Student: A lysine sits on a loop beside a largely hydrophobic patch of this target, the glyoxalase-like domain-containing protein from a Marinimicrobia bacterium.

The target sequence is MKTSKKQSPEFRMSKNIALNSQNWEQSVAFYQSVMGLNIKKNETHVEVQNGPITMFVQENPNMSPLVMEYYVDDLHTARAYLKSHGCKVIKWEGKGKDCYMKDPFGLTFNLWETTK

The starting binder, a 70-residue minibinder, is GNADSESDWTYEDMLALVRFVEQLFRNFRAQVEKKEKNGKLTEKTRTQLQQFARYLQMAESLLAKKKAAQ

Folding the sequences together gives this model.
């Protein structure tokens, strides 16, 4: 048991990031018109493509302004490990949904379980 | 295939991430400086600036790891 828990989970950063904005249309106009990046509008967010990086612009003003996303093999194991190191689960709606975590210093990041 | 796997990250891809986060940080910092000059700076905004700085540090750390693995 301790040997499995002692082995830290692998956190693999995704090329997806989220930008939480109070006014997503104003934010999107900057990236599209000023920076010339391609966008794709969806019902709840806008995707901004910056080379290999996809930025999801969304209206979540109560989260940290930038959210990195990490893939893990097993969400339960990763959450337990992170909680033992001072992180908190902010929001988790179950498997196949975003798992927002907050580190001890208030930084929000997203965990996503990948199949292996 | 899954382009988001760790094995698909190149140094150039990670550099693109760092540069993008740096740009986002500069834009946010400029907004914070305006609020400070106008006496409108809040503790929430100071915390958000610290959060941005930590994201940049984390991205830079990942880039350094990628460089060292060459």
């Amino acid at each position: 048991m301790k040997t499995s828990k002692k082995q830290s989970p692998e956190f693999r950063m995704s090329k997806n990031i989220a930008l939480n904005s109070q006014n997503w249309e104003q934010s999107v106009a900057f990236y599209q018109s000023v920076m010339g990046l391609n966008i794709k509008k969806n019902e709840t967010h806008v995707e901004v493509q910056n080379g290999p990086i996809t930025m999801f612009v969304q209206e979540n003003p109560n989260m940290s302004p930038l959210v990195m996303e990490y893939y893990v093999d097993d969400l339960h194991t990763a959450r337990a490990y992170l909680k033992s190191h001072g992180c908190k689960v902010i929001k988790w709606e179950g498997k196949g949904k975003d798992c927002y975590m907050k580190d001890p210093f208030g930084l929000t990041f997203n965990l996503w379980e990948t199949t292996k | 295939g899954n382009a988001d796997s760790e094995s698909d990250w190149t140094y150039e891809d990670m550099l693109a991430l760092v540069r993008f986060v740096e740009q986002l940080f500069r834009n946010f910092r400029a907004q914070v400086e305006k609020k400070e000059k106008n006496g409108k700076l809040t503790e929430k905004t100071r915390t958000q600036l610290q959060q941005f700085a930590r994201y940049l540090q984390m991205a830079e750390s990942l880039l350094a790891k990628k460089k060292a693995a060459q």

How do they meet?

Tutor: The structures and binding effects we discuss are all computed, not measured. That lysine, the target's K15, forms a salt bridge with binder D13. The binder's first helix lays L17, F20 and L24 across the patch, which includes target I17, I53 and M55. Its second helix covers target S64 to M68 and L107. Mutations are always in the binder, and each mutant is compared with the reference, the best design so far.

Student: Does A16I push affinity up or down?

Tutor: Up, by prediction. In the first helix, alanine reaches only the target's P52, while isoleucine also meets N50. The larger side chain probably buries more surface. This becomes the reference.

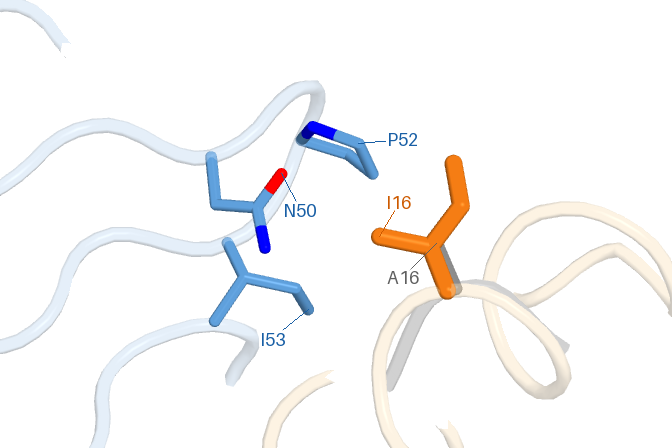
A16I beside target N50, P52 and I53, with the old side chain gray, the new one orange and target residues blue. In every panel, a dashed line is a polar contact in that particular model; the discussion ignores those that don't recur across predictions.

Student: Is binding enhanced by S5L?

Tutor: No, it is predicted to be essentially unaltered. Neither serine nor leucine makes a lasting target contact from this spot in the binder's N-terminal loop. We keep serine.

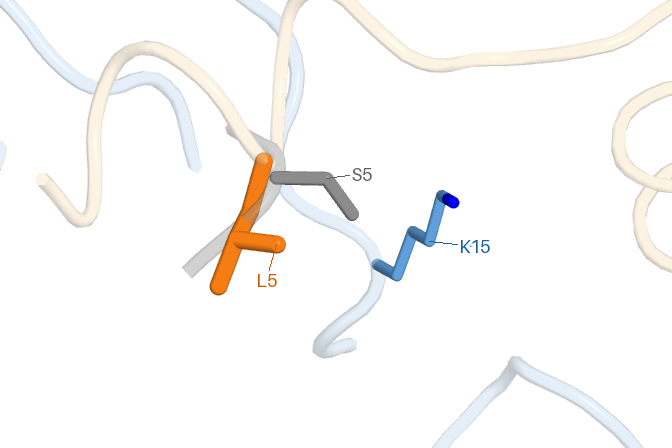
S5L, with target K15.

Student: Say whether E6A/Q23K/Q51E/Y55Q raises binding.

Tutor: It doesn't; it lowers predicted binding. E51 gains a salt bridge to target K102 and a hydrogen bond to S64, but Q55 gives up the tyrosine's contacts with target L66, and K23 loses target F30 and only grazes M35. Position 6 has no steady contact either way. Lost packing may outweigh the polar gains, but no single mutation can be blamed. The reference stands.

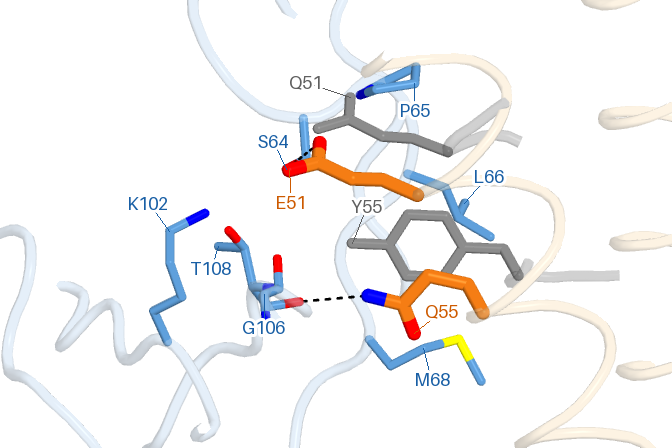
Y55Q and Q51E, with target S64, L66, K102 and T108.

Student: Would I regret ordering I16A/K44Q/E60R/L62I?

Tutor: Probably; modelled binding gets far worse. Restoring alanine undoes the earlier gain near target N50 and P52. In the second helix, Q44 loses a hydrogen bond to target N62, I62 loses target M13, and position 60 stays out of contact. Only the cost of alanine is known separately. None of these is kept.

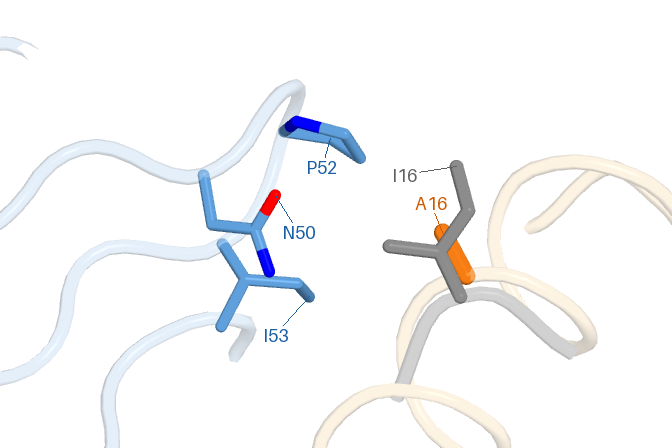
I16A, with target N50, P52 and I53.

Student: Briefly: M58F and binding?

Tutor: A predicted improvement. In the second helix, methionine skims target L107, whereas phenylalanine skims Y70. The clearer change is elsewhere: binder S5 now rests on target Y70 and forms a backbone hydrogen bond with target M13. The ring may help the binder's loop settle. F58 joins the reference.

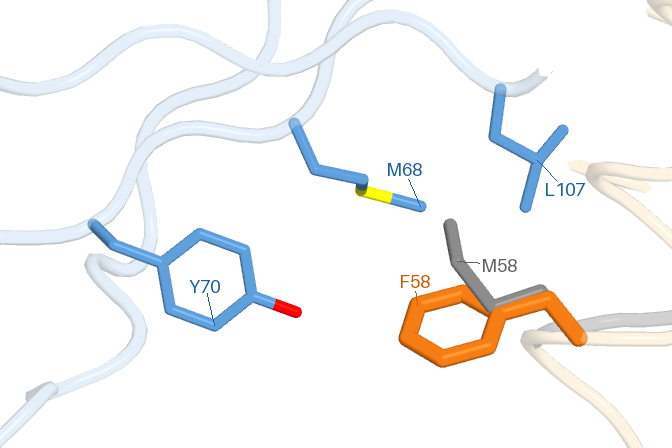
M58F, with target M68, Y70 and L107.

Student: Would one anticipate L62Q binding less well than the reference?

Tutor: Yes, weaker binding is predicted. Glutamine still lies against target M13, but binder S5 loses its new contacts. A polar amide is plausibly a poorer partner for methionine than leucine is, so L62 stays.

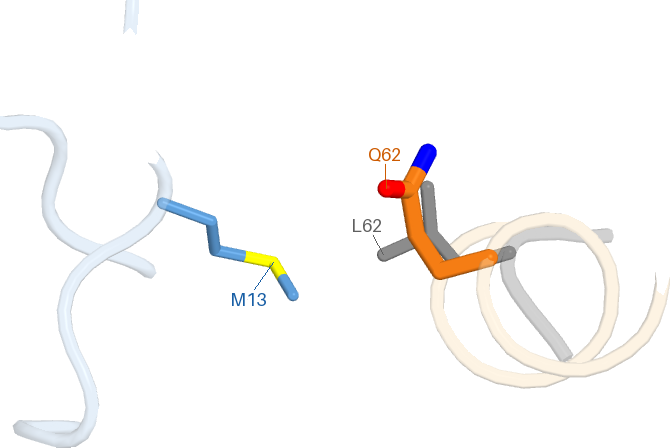
L62Q, with target M13.

Student: Which way does L17M/F20Q/F52Y/Y55M push affinity?

Tutor: Far down in the prediction, with no reliable placement on the target. The original residues span both helices' hydrophobic faces: L17 meets target I53 and M68, F20 meets I17, L37 and M55, and F52 and Y55 share L66. Polar glutamine in that greasy setting is a suspect, though not isolated. The reference holds.

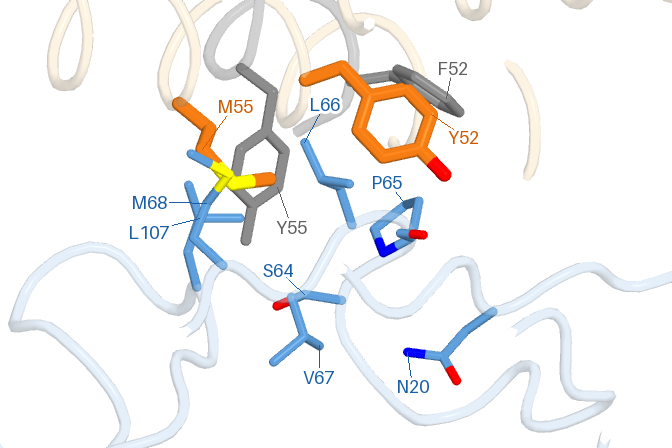
Y55M and F52Y, with target S64, P65, L66, M68 and L107.

Student: Does D8E/I16T/F20L/F52R enhance binding?

Tutor: No, predicted binding is greatly diminished, and the binder's position becomes uncertain. D8 only brushes target K15, but the other mutations alter substantial nonpolar contacts. Arginine, for instance, brings a charge where F52 meets target L19, P65 and L66. Their shares of the loss are unknown, and all are dropped.

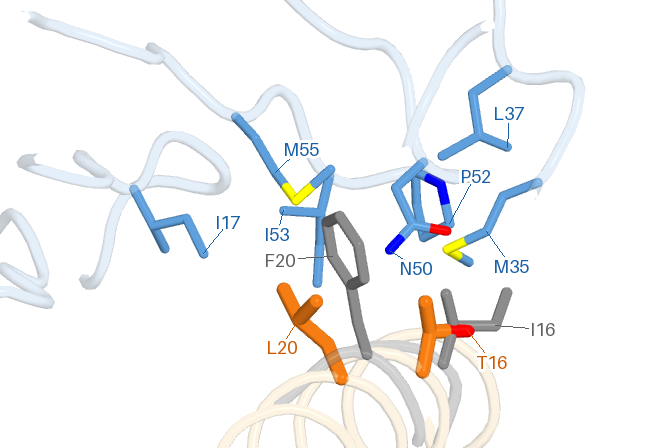
F20L and I16T, with target I17, L37, N50, P52, I53 and M55.

Student: Tell me whether N27G raises binding.

Tutor: It doesn't; computed binding falls sharply. Asparagine's light contacts with target F30 and Y31 vanish, and binder S5 again lets go. Those seem small losses for such a drop. Glycine may also destabilize the first helix, which contacts alone cannot show. N27 remains.

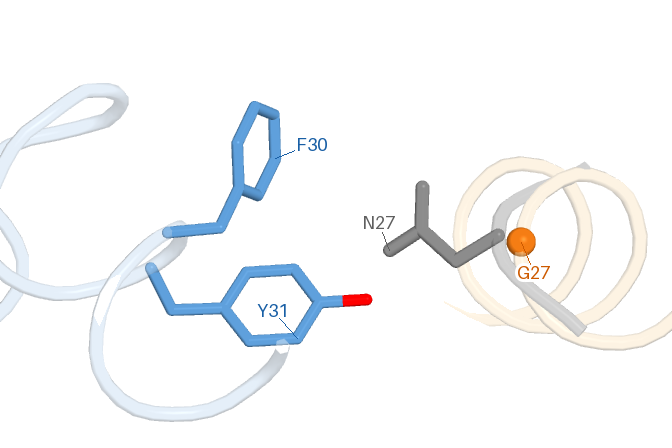
N27G, with target F30 and Y31.

Student: Is N2Q/M14Y/L24M/L62I an order I'd regret?

Tutor: Probably, as predicted binding is much worse. M24 keeps leucine's partners and adds target I17, while Y14 and I62 both still meet target M13. Q2 shifts its faint contact from target F11 to T114 and K116. Elsewhere, binder S5 comes loose and F52 loses target L19, but the contacts don't identify a culprit. We keep the reference.

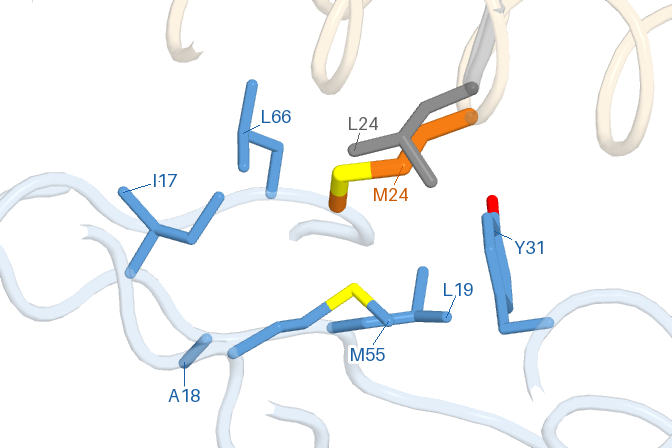
L24M, with target I17, L19, Y31 and M55.

Student: In brief: S5E/F20N/Q51T/R54W and binding?

Tutor: Severely impaired in the model, which cannot dock it convincingly. S5 normally sits against target F11 and Y70, and Q51 and R54 lie by target L107. Asparagine also replaces the F20 ring with a small polar group ill suited to the patch, though the cause could lie with any of these. Nothing carries forward.

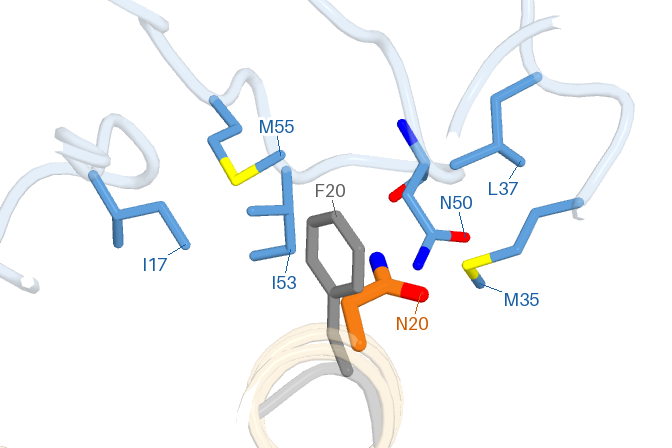
F20N laid onto the reference pose, with target I17, M35, L37, N50, I53 and M55.

Student: Should one expect S5L/E6A/D13E/Y55T to bind less well than the reference?

Tutor: No; better binding is expected. L5 retains the contacts with target F11, M13 and Y70, A6 still grazes M13, and E13 preserves the salt bridge to K15. T55 sheds the tyrosine's hydrogen bonds but stays against target L66 and M68, while binder Q51 settles onto target S64 and L107. Leucine may count for more now that the loop is docked, but the credit belongs to the set. This is the new reference.

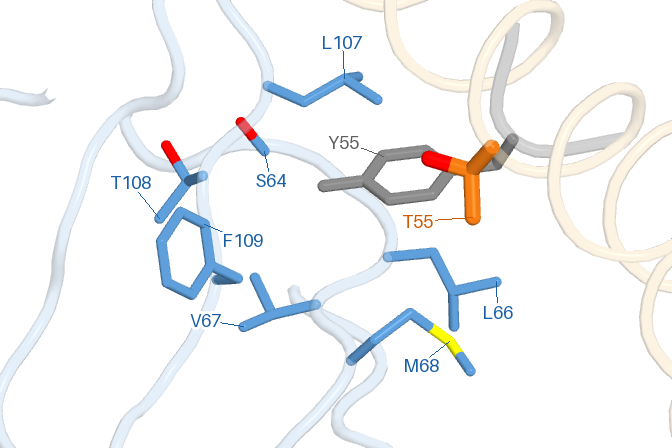
Y55T, with target S64, L66, M68, L107 and T108.

Student: Your opinion on F20L alone: affinity up or down?

Tutor: Down, according to the prediction. Phenylalanine reaches target I17, Y31, M35, L37, N50, I53 and M55. Leucine merely skims I17, N50 and I53. Being hydrophobic is apparently not enough; the site seems to need the ring's bulk. F20 stays.

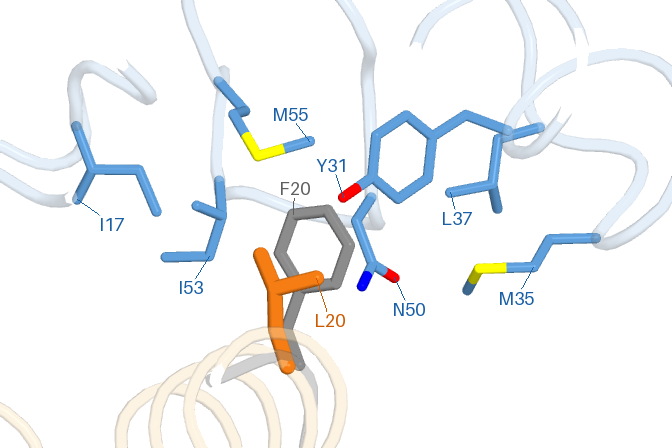
F20L, with target I17, Y31, M35, L37, N50, I53 and M55.

Student: Is binding enhanced by I16V?

Tutor: No, computed binding is about the same. Valine keeps target P52 and also meets N50, which isoleucine misses in the current reference. The smaller branched side chain seems sufficient, but I16 is retained.

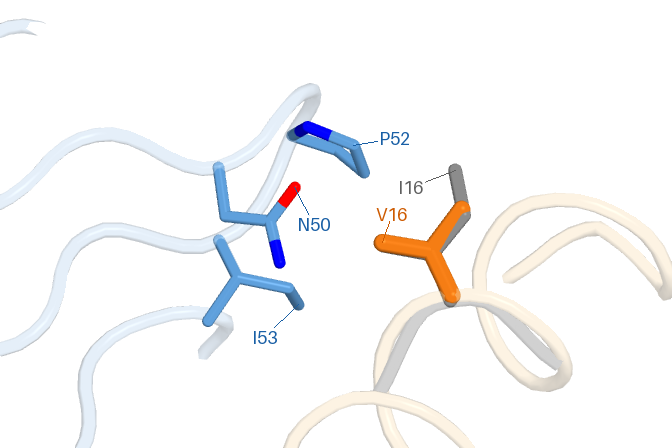
I16V, with target N50, P52 and I53.

Student: Say whether E13Y/L24P/T55V/L62T raises binding.

Tutor: It doesn't; predicted binding collapses, and no dependable complex emerges. Tyrosine removes the charge facing target K15, and proline likely disrupts the helix where L24 meets target Y31, M55 and L66. Positions 55 and 62, facing target L66 and M13 respectively, change too, so the effects can't be separated. The reference is unchanged.

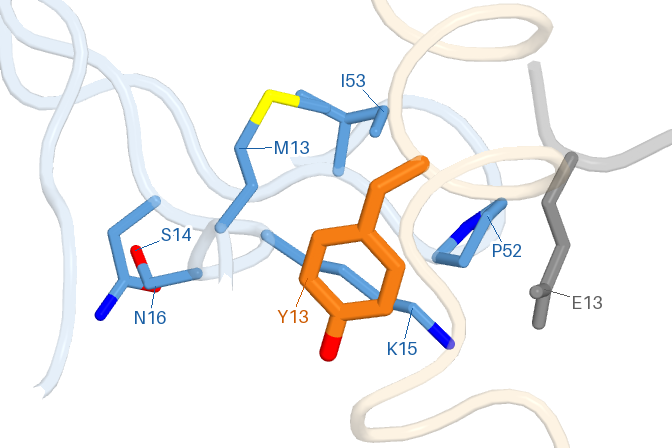
E13Y laid onto the reference pose, with target K15, P52 and I53.

Student: Would I regret ordering T55S?

Tutor: No, it improves modelled binding. Serine keeps target L66 but loses M68. Meanwhile binder Q51 gains target P65 and W9 gains target S14, though Q48 loses a hydrogen bond. Dropping a methyl group may let the binder seat more comfortably, but the contacts don't settle it. S55 enters the reference.

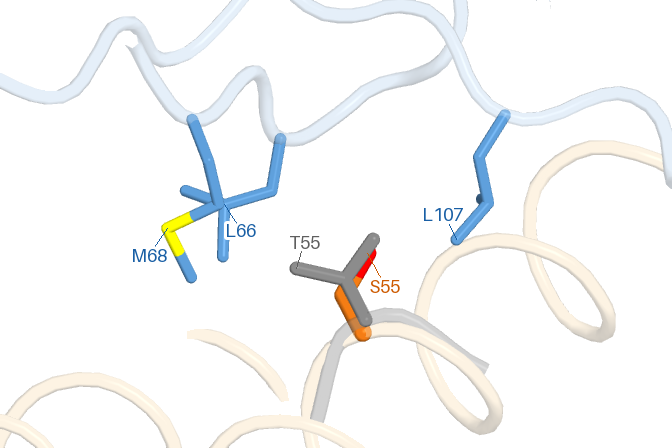
T55S, with target L66, M68 and L107.

Student: Briefly: I16L and binding?

Tutor: No predicted effect. Leucine adds target N50 and I53 to the P52 contact without benefit. With valine also comparable and alanine worse, this position appears to want moderate nonpolar bulk of no exact shape. I16 stays.

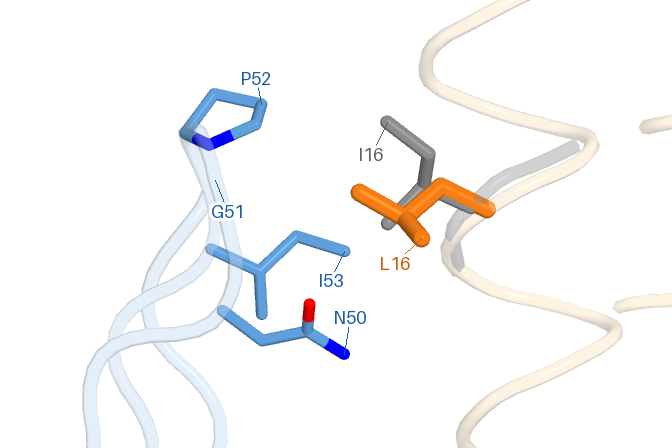
I16L, with target N50, P52 and I53.

Student: Would one anticipate G1E binding less well than the reference?

Tutor: Yes, its predicted binding is weaker. The binder's tip trades a faint contact with target S8 for faint ones with F11 and Y81. Binder W9 loses target S14, and Q23 loses target M35. Why such a peripheral mutation matters is unclear. Glycine is kept.

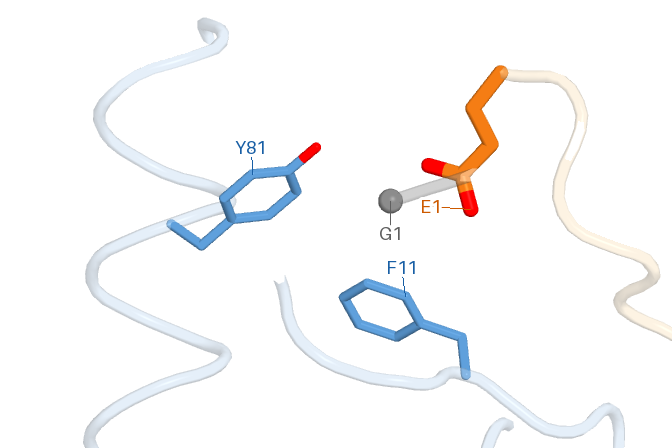
G1E, with the old binder laid onto the new pose, beside target F11 and Y81.

Student: Does E13A push affinity up or down?

Tutor: Steeply down by prediction, leaving no trustworthy binding arrangement. Glutamate pairs with target K15 and rests on P52, and alanine cannot form that salt bridge. Since this mutation stands alone, it suggests the charge pair helps anchor the binder. E13 remains.

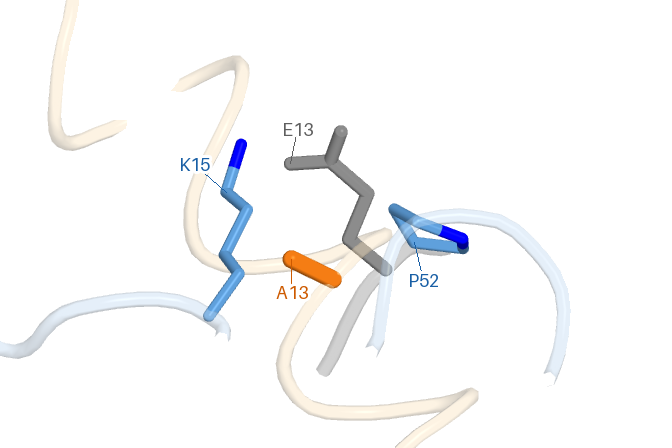
E13A laid onto the reference pose, with target K15 and P52.

Student: Which design is best overall?

Tutor: The one carrying S5L/E6A/D13E/A16I/Y55S/M58F. It is predicted to bind far better than the start, with a confidently modelled interface.

Its sequence is GNADLASDWTYEEMLILVRFVEQLFRNFRAQVEKKEKNGKLTEKTRTQLQQFARSLQFAESLLAKKKAAQ

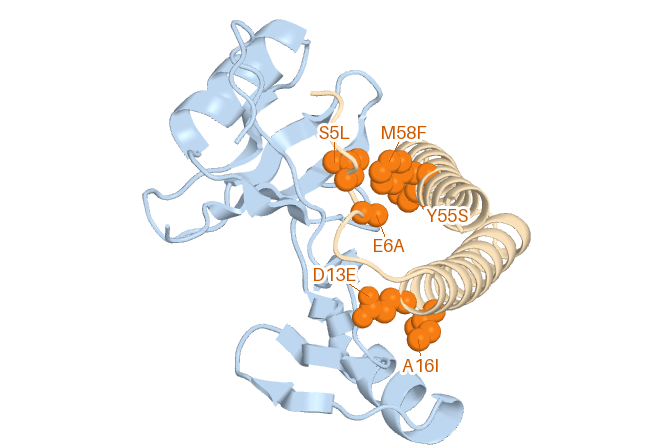
The final complex, with the target pale blue, the binder pale orange and side chains that differ from the start as orange spheres.

Student: So what does this target want from a binder?

Tutor: The predictions favor an acidic residue at binder position 13, facing target K15, and a large aromatic ring at 20, filling the patch around target I17, I53 and M55. Position 16 suits isoleucine, valine or leucine against target P52. Binder W9, L17, L24 and F52 supply further hydrophobic contacts, although none is tested alone.

On the second helix, the predictions favor small serine at 55 beside target L66, phenylalanine at 58 and leucine at 62. The last two seem to help the binder's loop lie along target F11, M13 and Y70.

They disfavor removing the acid at 13, shrinking F20, alanine at 16, glycine at 27, glutamine at 62 and glutamate at 1. Polar or charged replacements in the hydrophobic face and proline in the helix also look risky, though that evidence comes mostly from combined mutations.